# Side-chain swaps in a minibinder for an Rrf2 family regulator

The target, an Rrf2 family transcriptional regulator from a Chloroflexota bacterium: MRFWINRRTDYAIRVILGLAKYPPGTRIAAQQLSEDMLIPLSLLYSLLKDLIRAKLVKTYPGPKGGLELARPADQITLRDVIEAMDRLPQVSECVTEPGVCPFANACPVRRRWARIHRLVLRELERTTFADLVKETKQPFSTGRWEISTEV

The starting 90-residue minibinder: GEEEDKLIDEYLEIFIKFQEEFAKAVPEGDEEKQSKLFEEYKQGLEKLSASQIDSLILRFVKKQVEKKDLDEEAFEKVLEMFQEVKRRNQ

Structure prediction before any mutation:
Amino acid sequence: MRFWINRRTDYAIRVILGLAKYPPGTRIAAQQLSEDMLIPLSLLYSLLKDLIRAKLVKTYPGPKGGLELARPADQITLRDVIEAMDRLPQVSECVTEPGVCPFANACPVRRRWARIHRLVLRELERTTFADLVKETKQPFSTGRWEISTEV
Amino acid sequence: GEEEDKLIDEYLEIFIKFQEEFAKAVPEGDEEKQSKLFEEYKQGLEKLSASQIDSLILRFVKKQVEKKDLDEEAFEKVLEMFQEVKRRNQ
């Protein structure tokens, strides 16, 4: 089952979250955002290509330039960012990839996976970055990155 | 100012052309020419401030959005060069 969000998409979510905490119209230097959100600067510049293409971020060159959200934070969803970076997460390949499962047309379980898939997408569409900013309790700039490390 | 914007746009044009040349298939043995061109363009960047390089990077990234068939390797190579020069100028 492929619910995995890749590392580039995780960082892209950080970019949008970091910009969303500022008032509309605030331009944030890429260096500052990199430091605030613990995003390697080279990766940040690389991510901008996809985020601008998806109309999630605007860039402004020059000394008073920087980055800002292209749309209000309450109009940007997790689905928007994930879709800008990659394919949407899959519940099961037999739902989303034709010909993967030999039983696809006769499989009674396929209907259940299709329903779960729709529920996942609906949750991603409902989650706005305005809501996520309100839920953020600690600044990322002081945060430690915890990889799941039960050893 | 307008003169600074013109200078940055001149560098942008040069590096867009370099990216296009880098993206082309190069016969074995032309690696030396490509490396030499890369270093010559990189030396030109040393005259820019860190702020000017940031402006150049943002304009370069914005240009990549307009491309239908972006060569990701060429894009990342040019981007890394800008950041290498920026690190040295700090």
């Amino acid at each position: 089952m492929r619910f995995w969000i890749n590392r580039r998409t995780d960082y892209a979510i950080r970019v949008i979250l970091g910009l969303a905490k500022y008032p509309p119209g605030t331009r944030i230097a890429a260096q500052q955002l990199s430091e605030d959100m613990l995003i390697p600067l080279s990766l940040l510049y690389s991510l901008l290509k996809d985020l601008i293409r998806a109309k999630l971020v605007k860039t402004y060159p020059g000394p008073k330039g920087g980055l800002e959200l292209a749309r209000p934070a309450d109009q940007i969803t997790l689905r928007d960012v994930i879709e800008a970076m990659d394919r949407l997460p899959q519940v099961s390949e037999c739902v989303t990839e034709p010909g993967v499962c030999p039983f696809a047309n006769a499989c009674p379980v396929r209907r259940r996976w299709a329903r779960i898939h729709r529920l996942v997408l609906r949750e991603l569409e409902r989650t706005t970055f305005a809501d996520l900013v309100k839920e953020t309790k600690q600044p990322f700039s002081t945060g430690r990155w915890e990889i799941s490390t039960e050893v | 100012g307008e003169e600074e914007d013109k200078l940055i746009d001149e560098y942008l044009e040069i590096f867009i052309k370099f990216q296009e040349e880098f993206a082309k298939a190069v016969p074995e043995g032309d690696e030396e020419k490509q490396s030499k061109l890369f270093e010559e363009y990189k030396q030109g960047l040393e005259k820019l401030s860190a702020s000017q390089i940031d402006s150049l990077i943002l304009r370069f990234v914005k240009k990549q959005v307009e491309k239908k068939d972006l060569d990701e390797e060429a894009f990342e190579k040019v981007l890394e060069m800008f950041q290498e020069v920026k690190r040295r100028n700090q």

The target site combines a helical surface, including Leu41, Ser42, Tyr45, Ser46, Leu48, Lys49, Ile52 and Arg53, with a strand-and-loop stretch from Thr59 to Leu67. The binder faces it with helices 3 and 4 and their connecting loop.

All structures and binding outcomes here are computed, and none has been tested experimentally. Each step modifies the parent sequence, meaning the best design so far. Swaps always refer to binder residues.

## Step 1: Ser51→Glu, Leu58→Phe, Gln83→Ala

True or false: with these swaps, predicted binding is weaker than the starting design's.

Result: False; it is stronger, and all three carry forward. Leu58 in helix 3 touches target Tyr45 and Thr59, while the larger Phe also reaches Leu48, Tyr60, Pro61, Gly66 and Leu67. Glu51 settles against target Gly62 and Pro63, and Ala83 gives up a hydrogen bond to the target Ser42 backbone but meets Leu41. The ring plausibly fills a hydrophobic patch, though its contribution is not isolated.

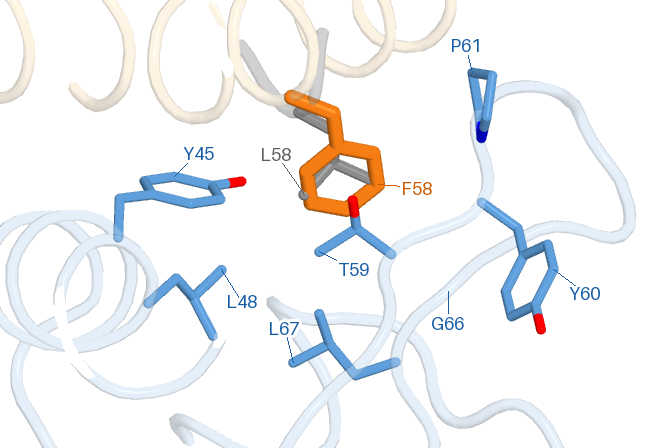
Leu58→Phe, with the old side chain gray, the new one orange, and target residues including Tyr45, Leu48 and Thr59 blue. Throughout, dashed lines are the polar contacts of just the one model drawn; the text counts only contacts that most of the models share.

## Step 2: Lys86→Met

You need a binder at least as good as the parent sequence. Does this variant clear that bar?

Result: No, it is predicted to fall short and is dropped. Lys86 in helix 4 hydrogen-bonds to target Tyr45, whereas Met lacks the amine and rests on target Gln31. Binder Asp54 also loses its bond to that tyrosine, so losing both polar partners may explain the cost.

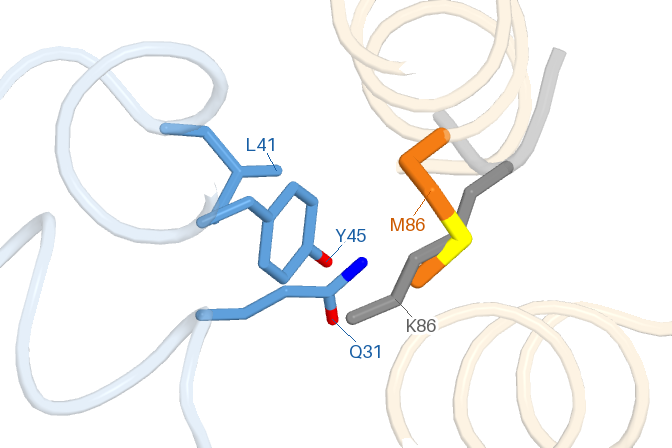
Lys86→Met beside target Gln31, Leu41 and Tyr45.

## Step 3: Ser55→Leu, Phe75→Trp

Does this pair hurt binding?

Result: No, it helps in the model, and both swaps stay. Leu55 lies against target Pro61, which Ser only grazes. In helix 4, Trp75 keeps Phe's contacts with target Ser46 and Lys49, and its ring NH adds a hydrogen bond to the Ser46 backbone. Either swap could supply the gain.

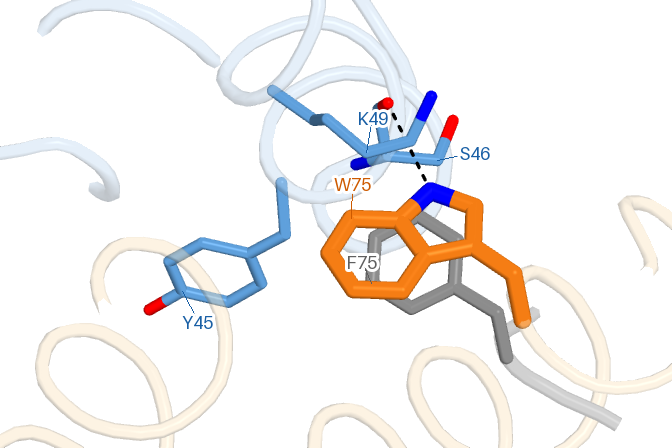
Phe75→Trp beside target Tyr45, Ser46 and Lys49.

## Step 4: Ile57→Leu, Phe58→Gln

Are these swaps likely to harm binding?

Result: Yes, the predicted harm is large, and both are discarded. In the parent sequence, Ile57 touches target Tyr45 and Phe58 touches target Leu48, Thr59 and Leu67. The variant cannot be placed reliably, so its contacts are unknown. A polar amide probably suits that greasy patch poorly, but Leu57 may contribute.

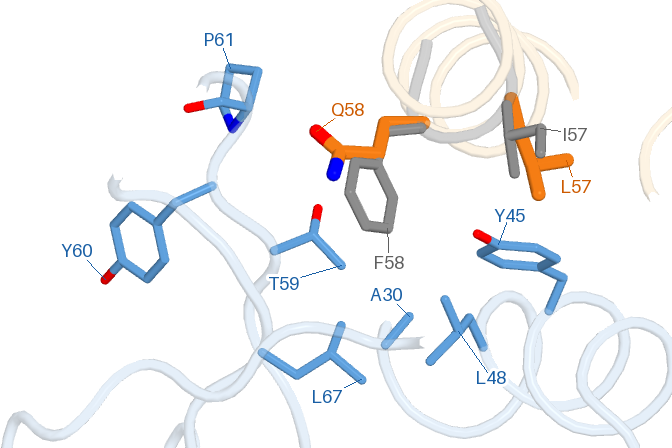
Ile57→Leu and Phe58→Gln overlaid on the parent's pose, near target Tyr45, Leu48, Thr59 and Leu67.

## Step 5: Lys62→Glu, Arg87→Gln

True or false: this variant no longer binds as well as the parent sequence.

Result: False; it is predicted to bind better and becomes the parent sequence. Lys62 rests on target Thr59 and bonds to its backbone, and Glu62 also hydrogen-bonds to that residue. Gln87 reaches target Leu41, where Arg has no lasting contact. Shedding positive charge may also suit a site bearing lysine and arginine.

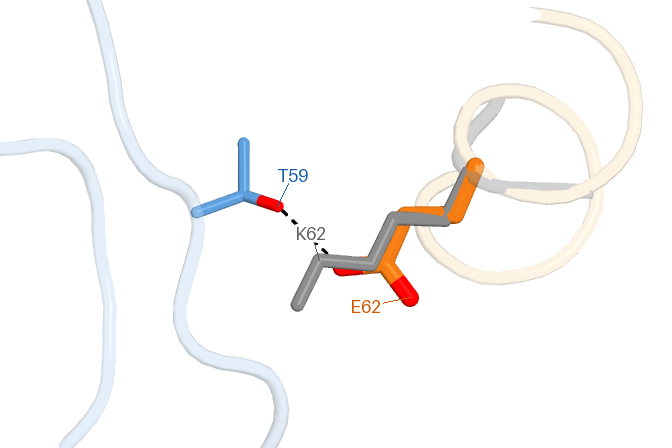
Lys62→Glu beside target Thr59.

## Step 6: Glu80→His

Does the His80 variant at least equal the parent sequence?

Result: Yes, it roughly matches it in the model, but Glu80 stays. Both side chains lean from helix 4 onto target Ser42, a contact that apparently needs no negative charge.

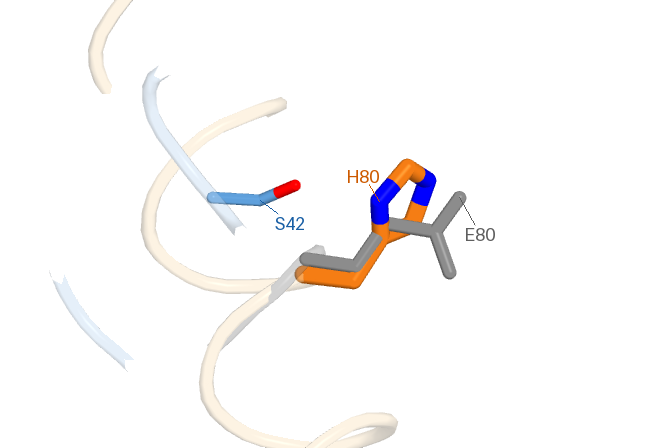
Glu80→His beside target Ser42.

## Step 7: Glu66→Asp

Does shortening this loop residue hurt binding?

Result: No, computed binding is essentially unchanged, and Glu66 stays. Either acid only brushes target Arg53, so there seems little to lose.

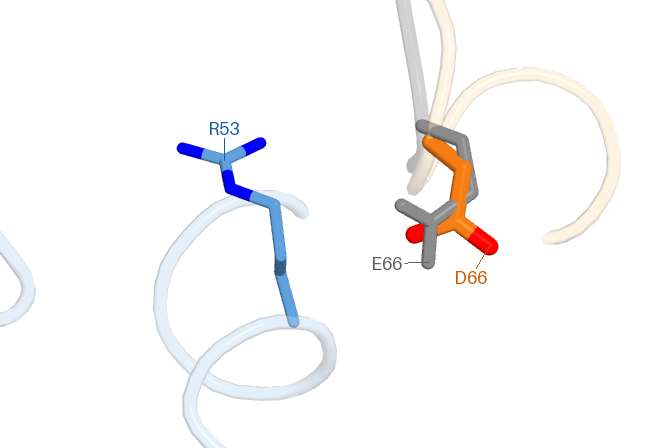
Glu66→Asp beside target Arg53.

## Step 8: Ile57→Met, Trp75→Leu

Is this pair likely to be harmful?

Result: No, it is predicted to be neutral, and the parent sequence stands. Met57 touches target Tyr45 as Ile does. Leu75 keeps target Lys49 but loses Ser46, hydrogen bond included. New contacts from binder Gln64 to target Lys49 and Arg53 may compensate.

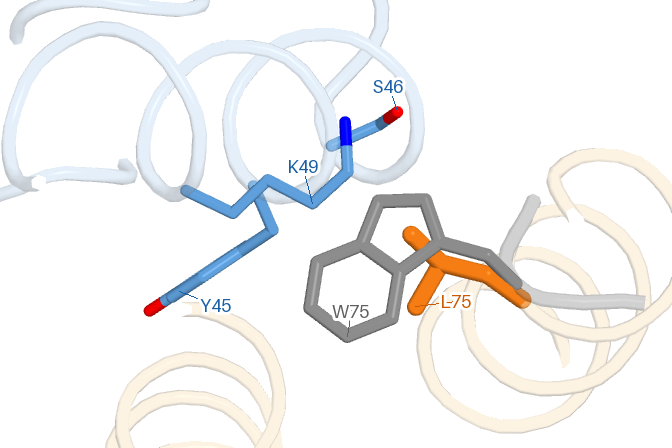
Trp75→Leu beside target Tyr45, Ser46 and Lys49.

## Step 9: Ile57→Val, Val65→Ile, Glu66→Arg

True or false: these swaps leave the binder weaker than the parent sequence.

Result: True, predicted binding is far weaker, and none is kept. Val57 still touches target Tyr45, and Ile65 retains target Ile52 and Arg53 while adding Lys49. Arg66 loses a glancing contact with target Arg53, and binder Lys86 loses its bond to target Tyr45. Charge repulsion or loop crowding is possible, but these modest shifts do not explain so large a drop.

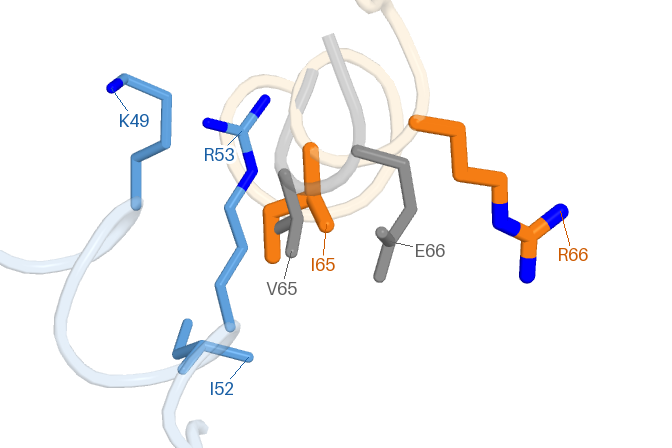
Val65→Ile and Glu66→Arg beside target Lys49, Ile52 and Arg53.

## Step 10: Lys42→Gln, Trp75→Phe, Lys86→Leu

You want to match or beat the parent sequence. Will this variant do?

Result: No, its modelled binding falls short, so it is set aside. Binder position 42, in helix 2, has no lasting target contact either way. Phe75 touches target Ser46 and Lys49, and Leu86 touches target Leu41 and Tyr45. Neither side chain can make its predecessor's hydrogen bond, which may account for the loss.

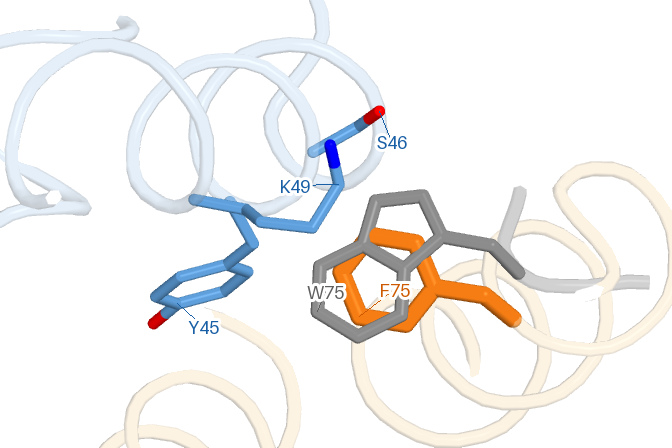
Trp75→Phe beside target Tyr45, Ser46 and Lys49.

## Step 11: Val61→Ile, Glu66→Lys, Trp75→Phe

Do these swaps hurt binding?

Result: Yes, they weaken predicted binding and are dropped. Ile61 in helix 3 adds target Tyr45 to Val's contacts with Leu48 and Lys49. However, Phe75 loses target Ser46, Lys66 finds no steady partner, and binder Phe58 leaves target Leu48. Extra bulk may displace a neighbor, though no single swap can be blamed.

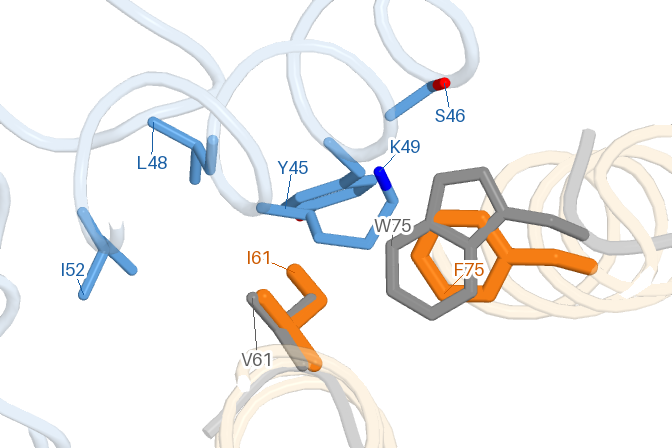
Val61→Ile and Trp75→Phe near target Tyr45, Ser46, Leu48 and Lys49.

## Step 12: Leu55→Met, Glu80→Asp

Should you expect harm from this pair?

Result: No, the prediction is neutral, and the parent sequence stands. Met55 only skims target Pro61, where Leu sits firmly, while Asp80 turns a contact with target Ser42 into a hydrogen bond. The effects may cancel, or both may be small.

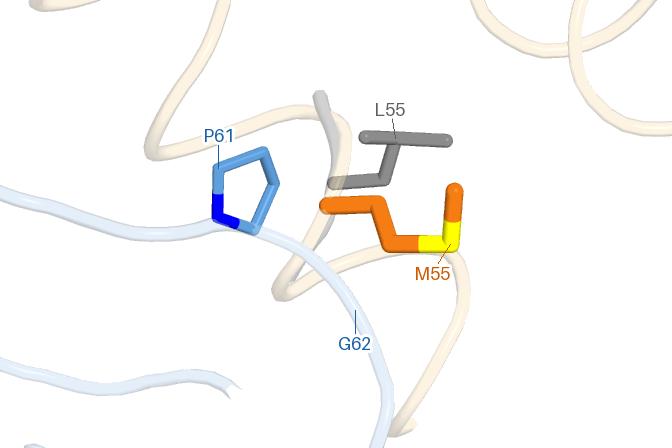
Leu55→Met beside target Pro61 and Gly62.

## Step 13: Asp54→Glu

True or false: lengthening this helix 3 acid weakens binding.

Result: False; computed binding improves, and Glu54 carries forward. It keeps Asp's hydrogen bond to target Tyr45 and now also lies against that residue, probably thanks to its extra methylene. Binder Lys86 shifts from bonding with the tyrosine to resting on it.

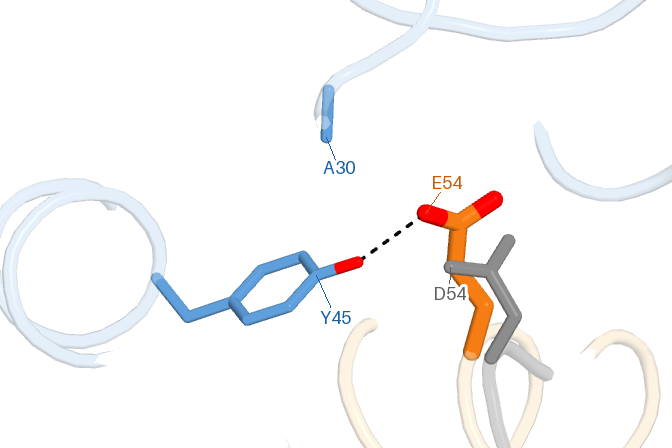
Asp54→Glu beside target Ala30 and Tyr45.

## Step 14: Glu54→Phe, Val65→Ile

Does this variant meet the standard of the parent sequence?

Result: No, it is predicted to fall far short and is discarded. The parent's Glu54 bonds to target Tyr45, and its Val65 nestles against target Ile52 and Arg53. The variant has no trustworthy placement. Phe cannot supply Glu's hydrogen bond, and Ile65 also features in step 9's large loss, so either may be responsible.

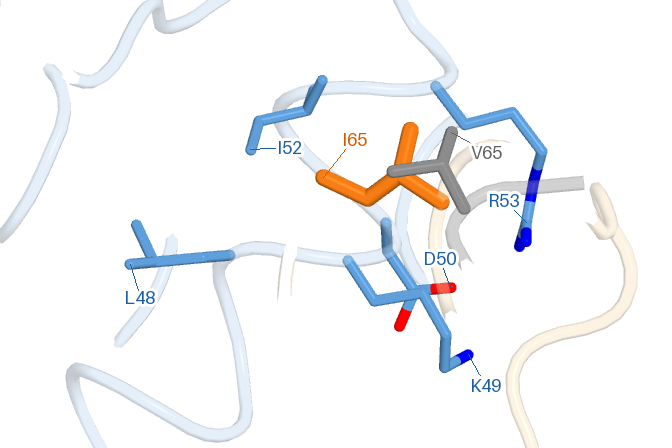
Val65→Ile overlaid on the parent's pose, near target Lys49, Ile52 and Arg53.

## Step 15: Glu54→Gln, Lys86→Thr

Does replacing these charged residues hurt binding?

Result: Yes, severely in the model, and neither swap stays. Both positions leave target Tyr45: Gln54 bonds to the target Gly62 backbone, and Thr86 touches target Leu41. Binder Phe58 also loses target Tyr45 and Leu48, and binder Trp75 loses its hydrogen bond, suggesting a wider loosening around the tyrosine.

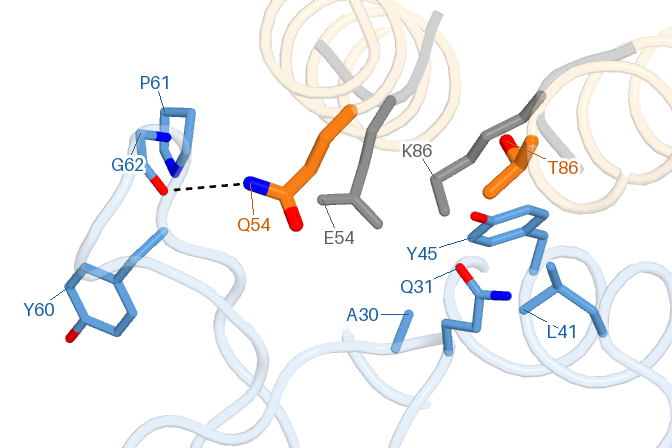
Glu54→Gln and Lys86→Thr near target Leu41, Tyr45 and Gly62.

## Step 16: Gln90→Asn

Is this swap likely to damage binding?

Result: No, it is expected to be neutral, and Gln90 stays. This terminal residue only grazes target Gln31, and the shorter Asn makes no steady contact, so little seems at stake.

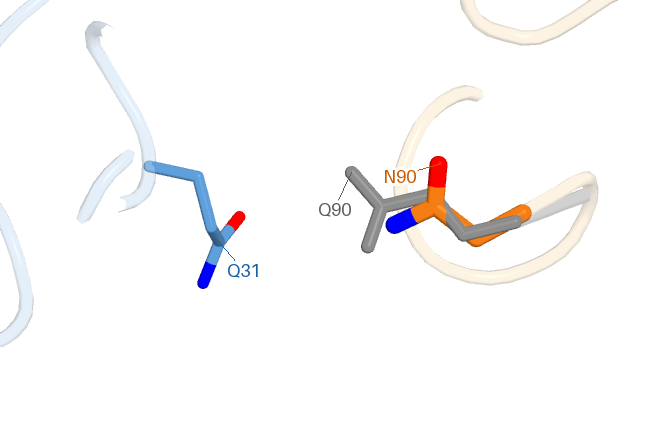
Gln90→Asn beside target Gln31.

## What the target wants

The best design combines steps 1, 3, 5 and 13 and is predicted to bind far better than the start, with a confidently modelled interface.

Its sequence: GEEEDKLIDEYLEIFIKFQEEFAKAVPEGDEEKQSKLFEEYKQGLEKLSAEQIELLIFRFVEKQVEKKDLDEEAWEKVLEMFAEVKQRNQ

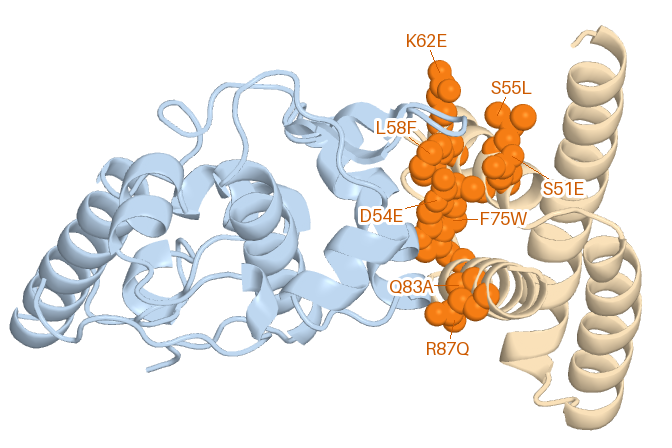
The final complex, with the target pale blue, the binder pale orange, and side chains that differ from the start as orange spheres.

The predictions favor surrounding target Tyr45 with a hydrogen-bonding Glu54, nonpolar Ile57, Leu79 and Ala83, and a long Lys86. Single swaps support Glu54 over Asp and Lys86 over Met.

From grouped swaps, they also favor aromatic Phe58 against target Leu48, Thr59 and Leu67, Leu55 on target Pro61, and Trp75 bonding to the target Ser46 backbone, although Leu75 is tolerated alongside Met57. Polar Glu62 and Gln87 help as a pair. Compact Val61 and Val65 cover the target helix from Leu48 to Arg53, and Glu76 pairs with target Arg8. Binder positions 80 and 90 tolerate the swaps tried.

The predictions argue against replacing Lys86 or removing the acid at binder position 54. Gln58, Ile65, a return to Phe75 and a positive charge at 66 also merit caution, though each is tested only alongside other swaps.